Client: My target is an FeS cluster biogenesis domain-containing protein from Paenibacillus, or possibly one domain of it: MVIQVTETAKKHIESLAGSESAIIRLAYDSEGCGCGVNGLPALWIVSAKEADDVEIQSHHLHFIIHRLQAVFFEEQLYLDSEKNYPSFRLSGDGQLYGQNIRLVDKR

The starting design is a 70-residue minibinder: SEELRIALRNARKLYARSKRKLQEQKRDYARLKREKGLSRGEQREIERAIRMAAPFVERKRREVEALEAQ

Modelled complex:
């Protein structure tokens, strides 16, 4: 999996995390959609990579995903945000996964 | 139309990828059960993940079929 992060999104993440080396987990949250088949993406700042996490390749920051959740996302992802507010949008080549995504600090 | 052709191509890509990922999960689970043994908790976690992914993949298949019918 690969994620391309815009400069605007990178800066907001670094500001919120307080670090250029923050670990960001992409998660699939089924609770927000009810039935679990139409879950929503979530972005979490985490303290460490865990055994079931796999890398999402990126030029910036450190992105991971639980290996069992990779089925829900495309191979190539794009992460952008609003210019003046840390509200994120996650998309792929063929789909918009979500918009108005918040970065949640789970450290 | 061009929009329909693009939508069908993208839907087929999404289905093929999700199907491949689910098949990998099932294969890896069968191998781990045979070779290493898993705790009851680990087995429940993987089985739950497969149960959650299976209807997702089926929905992607149905989306392709719906577009093909247009």
């Amino acid at each position: 999996m690969v994620i391309q992060v815009t400069e605007t999104a990178k800066k907001h993440i670094e500001s919120l995390a307080g670090s250029e080396s923050a670990i960001i987990r992409l998660a699939y949250d089924s609770e927000g959609c009810g039935c679990g088949v139409n879950g929503l993406p979530a972005l979490w700042i985490v303290s460490a990579k865990e055994a079931d996490d796999v890398e999402i390749q990126s030029h910036h920051l450190h992105f991971i995903i639980h290996r069992l959740q990779a089925v829900f996302f495309e191979e190539q992802l794009y992460l952008d945000s609003e210019k003046n507010y840390p509200s994120f949008r996650l998309s792929g080549d063929g789909q918009l996964y979500g918009q108005n995504i918040r970065l949640v600090d789970k450290r | 139309s061009e929009e329909l052709r693009i939508a069908l191509r993208n839907a087929r890509k999404l289905y093929a990828r999700s199907k491949r990922k689910l098949q990998e999960q099932k294969r890896d689970y069968a191998r781990l059960k045979r070779e290493k043994g898993l705790s009851r908790g680990e087995q429940r976690e993987i089985e739950r993940a497969i149960r959650m992914a299976a209807p997702f993949v089926e929905r992607k298949r149905r989306e392709v079929e719906a577009l093909e019918a247009q």

What is the site like?

Consultant: It centres on a short target helix carrying L68, V71 and F72, flanked by loops with acidic residues such as E31, E74, E75 and D93. The binder meets it with two helices. All structures and binding changes here are computed, not measured. Each design makes substitutions in the best binder so far, the reference, and is compared with it.

Client: Take R to W at position 17 with I to S at position 46. In helix 1, R17 forms a salt bridge with target E75, lies against E74 and hydrogen-bonds to the F73 backbone. In helix 2, I46 grazes target R67 and L68. How would you characterise the impact on the bound state?

Consultant: It is predicted to be destabilised, so the start remains the reference. W17 keeps the packing and backbone bond but loses the salt bridge. Elsewhere, binder K13 pairs with target D93, and binder P55 leaves target V37. The lost charge may be responsible, though the substitutions cannot be separated.

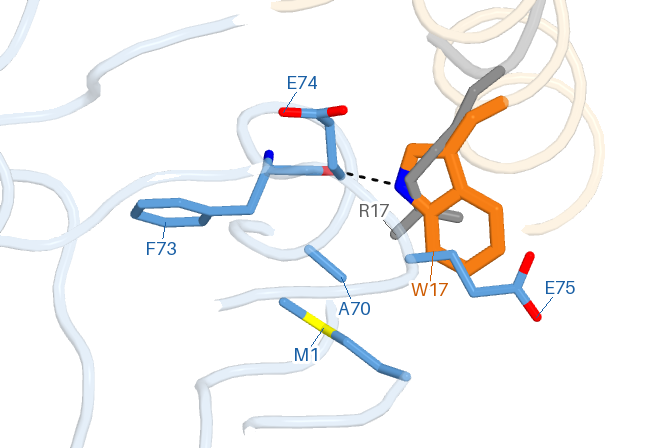
R to W at position 17, with the old side chain gray, the new one orange, and target residues including F73, E74 and E75 blue. Throughout, dashed lines are the polar contacts of just the one model drawn; the text counts only contacts that most of the models share.

Client: K21, in helix 1, rests on target V71. Does K to L at position 21 do anything to binding at all?

Consultant: Yes, it strengthens predicted binding, and this becomes the reference. L21 touches target A70 as well as V71. Leucine probably suits these nonpolar side chains better than a charged lysine does.

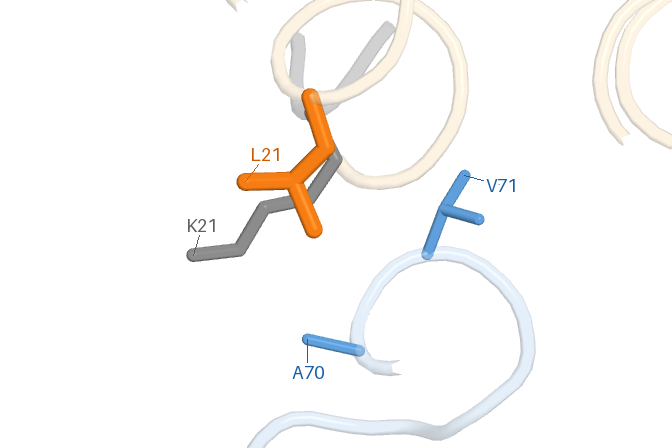
K to L at position 21, beside target A70 and V71.

Client: A turn along, Q25 lies against target L68 and hydrogen-bonds to its backbone. Would you expect Q to V at position 25 to destabilise the complex?

Consultant: Yes, the predicted destabilisation is large. V25 still touches L68, without the hydrogen bond. A short, branched side chain may fill this space poorly, and valine is also less favourable in helices.

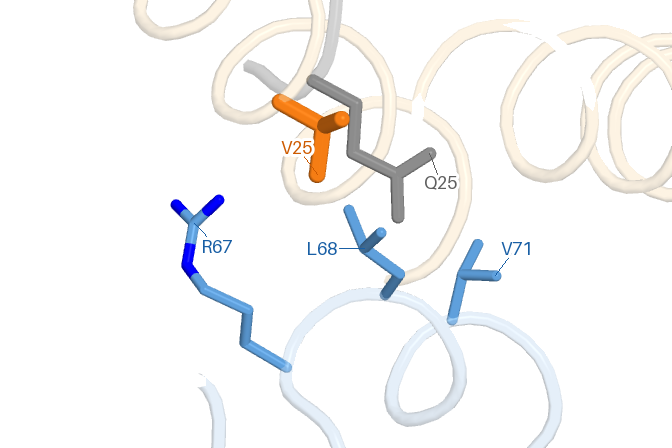
Q to V at position 25, near target R67, L68 and V71.

Client: In the reference, R17 bonds to the backbones of target A70 and F73, touches E74 and pairs with E75. Would ordering R to H at position 17 give me a better binder?

Consultant: No, the prediction is a far worse one. H17 retains the F73 bond and touches E75, but loses the salt bridge, the A70 bond and the E74 contact. Histidine probably lacks the necessary reach and charge.

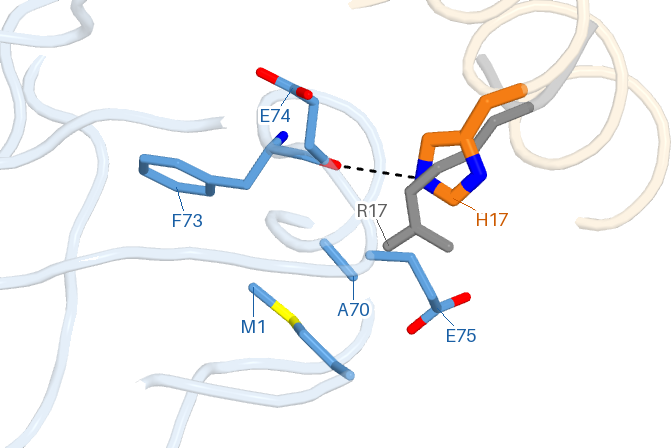
R to H at position 17, with target A70, F73, E74 and E75.

Client: In helix 2, E45 hydrogen-bonds to target H66 and sits near the like-charged D52, while binder A49 meets target L68. How do E to L at position 45 and A to E at position 49 affect the bound state?

Consultant: The modelled bound state is strongly destabilised. L45 has no lasting contact, and E49 still meets L68. Binder I46 settles against L68 too, while binder A53 leaves target V71. Either the lost hydrogen bond or a carboxylate beside leucine could be costly.

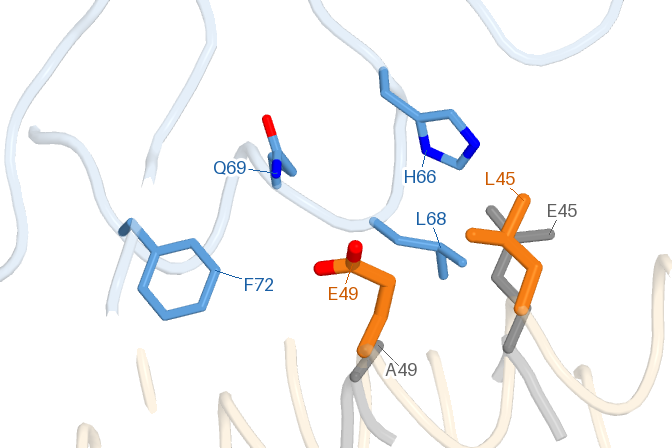
E to L at position 45 and A to E at position 49, near target H66 and L68.

Client: F56, in helix 2, leans on target F72. Does F to H at position 56 change binding at all?

Consultant: Yes, computed binding strengthens, and H56 joins L21 in the reference. Histidine stays against F72 and adds a hydrogen bond to the target's V71 backbone. A ring with polar atoms may suit this spot, although that bond does not persist in later references.

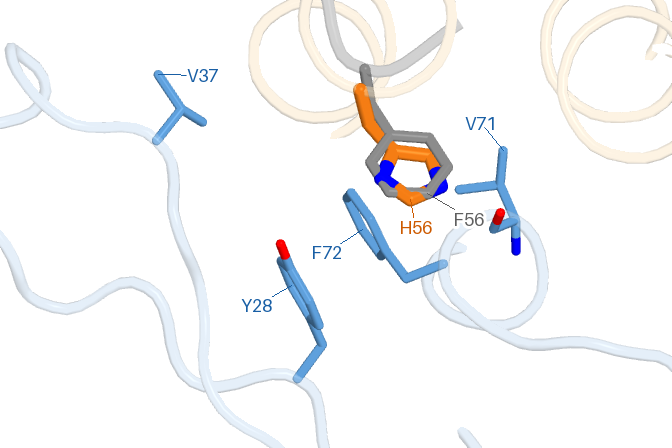
F to H at position 56, among target Y28, V37, V71 and F72.

Client: L14, in helix 1, contacts target E74 and G94, whereas P55, in helix 2, now has no regular partner. Would you expect L to I at position 14 with P to V at position 55 to destabilise the complex?

Consultant: No, I expect it to be stabilised, and both are carried forward. I14 has the same partners and V55 gains none, but binder M52 now meets target F72. Removing proline may let helix 2 sit better, though neither substitution can take the credit alone.

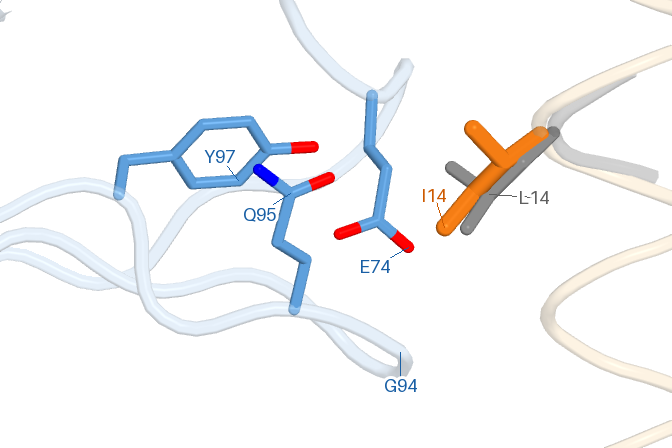
L to I at position 14, near target E74, G94 and Q95.

Client: H56 still rests on target F72. Would ordering H to E at position 56 improve on what I have?

Consultant: No, it is predicted to be far worse. The binder cannot be placed reliably, so its contacts are unknown. Both phenylalanine and histidine offer F72 a ring, which a carboxylate probably cannot replace.

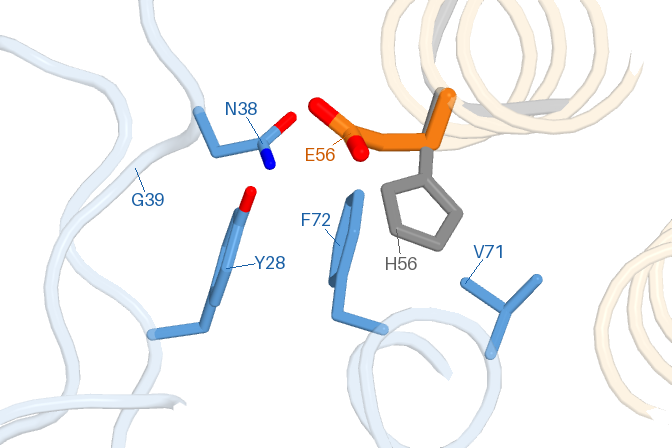
H to E at position 56, laid onto the earlier pose near target Y28, V71 and F72.

Client: Back to Q25, with its packing and backbone bond at target L68. What impact does Q to M at position 25 have on the bound state?

Consultant: It is essentially unaltered in the prediction, so Q25 stays. M25 loses the bond but touches both L68 and V71 on the target. Taken with valine, this suggests that a long, flexible side chain can make up for the bond through packing.

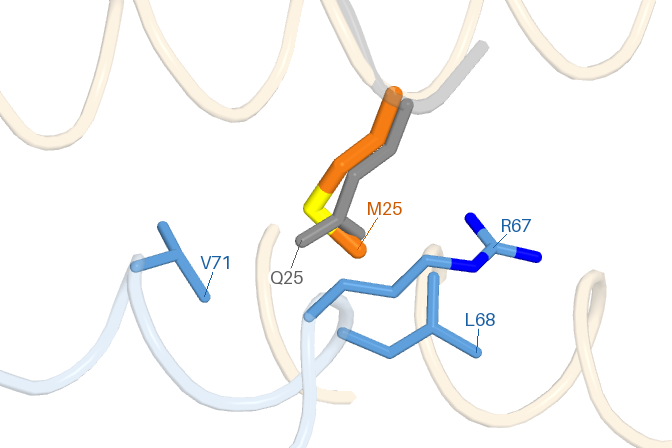
Q to M at position 25, beside target R67, L68 and V71.

Client: In helix 2, M52 nestles against target S30 and F72, and binder K60 hydrogen-bonds to target Q95. Do M to Y at position 52 and K to N at position 60 do anything to binding?

Consultant: Yes, they greatly weaken predicted binding, and no trustworthy arrangement emerges. Tyrosine might be too bulky or asparagine too short, but there are no contacts to judge by.

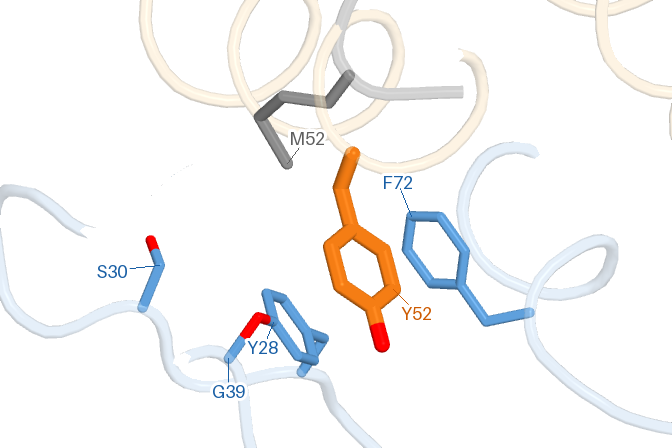
M to Y at position 52, with target Y28, S30 and F72.

Client: I46 only brushes target L68, while A53, also in helix 2, sits against target V71. Would I to R at position 46 with A to I at position 53 destabilise the complex?

Consultant: Yes, the modelled complex is much less stable. R46 brings positive charge near target R67, I53 contacts target V71 and F72, and binder Q25 loses its backbone bond to target L68. Repulsion, crowding or both could explain it.

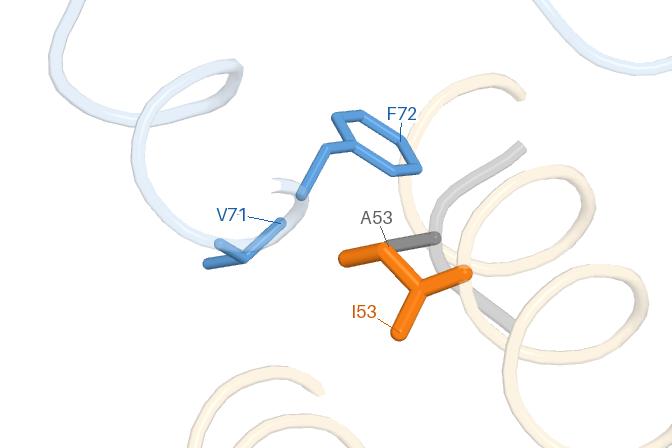
A to I at position 53, beside target V71 and F72.

Client: Consider R17 again, which engages target F73, E74 and E75. Would R to Q at position 17 be a better binder to order?

Consultant: No, a much worse one is expected. The binder shifts, Q17 merely skims target D93 and G94, and binder M52 leaves target F72. Every replacement at position 17 gives up the E75 salt bridge, which suggests that this pairing helps anchor the binder.

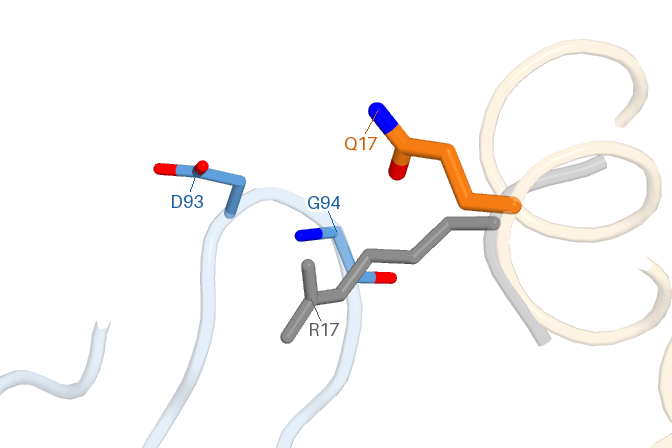
R to Q at position 17, near target D93 and G94, with the old binder laid onto the new pose.

Client: A53 presents just a methyl group to target V71. How would you describe the bound state with A to R at position 53?

Consultant: Severely destabilised, by the prediction, with no dependable placement of the binder. Together with the design containing I53, this hints that there is little room here.

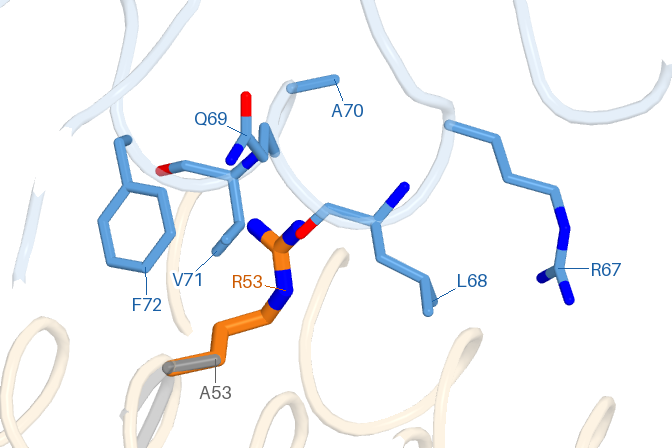
A to R at position 53, laid onto the earlier pose beside target L68, V71 and F72.

Client: S18, in helix 1, scarcely reaches target V71, and R48, in helix 2, forms a salt bridge with target E31. Do S to Q at position 18 and R to D at position 48 affect binding at all?

Consultant: Not really, the computed effect is about neutral, and the reference stands. Q18 rests on V71, while D48 loses the salt bridge. Binder R17 gains a bond to the target's A70 backbone and binder H56 one to target Y28, but binder M52 leaves target S30. Gains and losses may cancel.

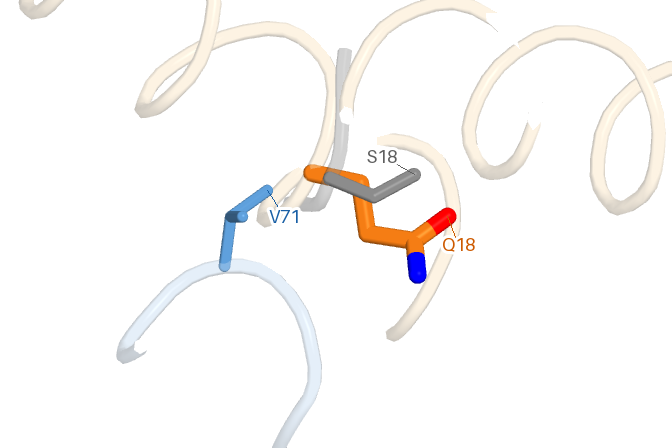
S to Q at position 18, next to target V71.

Client: Starting again from S18 and its glancing contact with target V71, would you expect S to E at position 18 to destabilise the complex?

Consultant: Yes, a large destabilisation is predicted, and the binding geometry is uncertain. Similarly sized glutamine is tolerated, at least alongside D48, so I suspect the negative charge, close to the target's nonpolar V71 and acidic E74.

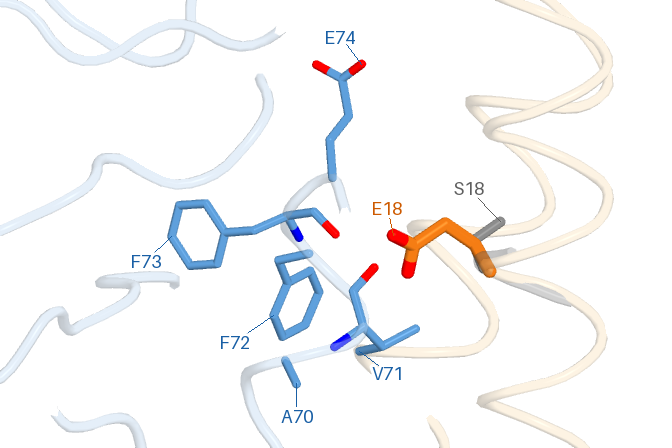
S to E at position 18, laid onto the earlier pose near target V71 and E74.

Client: In helix 1, N10 bonds to the target's D93 backbone and touches G94, while binder L32 grazes target R67. Would ordering N to I at position 10 with L to Q at position 32 give me a better binder?

Consultant: No, a roughly equivalent one is predicted, so neither is kept. I10 lies against D93 without the bond, and Q32 still grazes R67. Binder I14 leaves target G94, while binder R17 bonds to the target's A70 backbone and binder H56 meets target V71. Both substituted positions seem fairly tolerant.

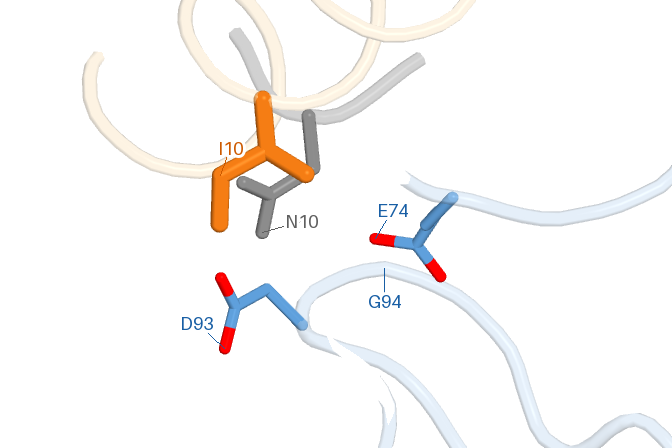
N to I at position 10, near target E74, D93 and G94.

Client: Which design comes out best overall?

Consultant: The one carrying I14, L21, V55 and H56. Its interface is confidently modelled, and it is predicted to bind far better than the start: SEELRIALRNARKIYARSKRLLQEQKRDYARLKREKGLSRGEQREIERAIRMAAVHVERKRREVEALEAQ

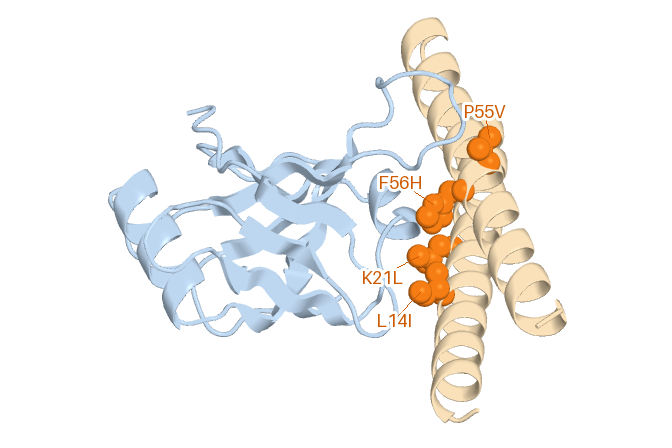
The whole final complex, with the target pale blue, the binder pale orange and side chains that differ from the start as orange spheres.

Client: So what does this target want from a binder?

Consultant: The predictions favour a close, largely uncharged cover over target L68, V71 and F72. On the binder, that means leucine at 21, a long glutamine or methionine at 25 and a ring at 56, preferably histidine. Alanines at 49 and 53, methionine at 52, and isoleucine at 14 with valine at 55 also look favourable, though that evidence comes mostly from paired substitutions.

At the rim, they favour arginine at 17, reaching target E75 and the F73 backbone. They disfavour replacing that arginine, putting valine at 25, enlarging 53, or placing glutamate at 18, 56 and possibly 49, beside the target's nonpolar patch.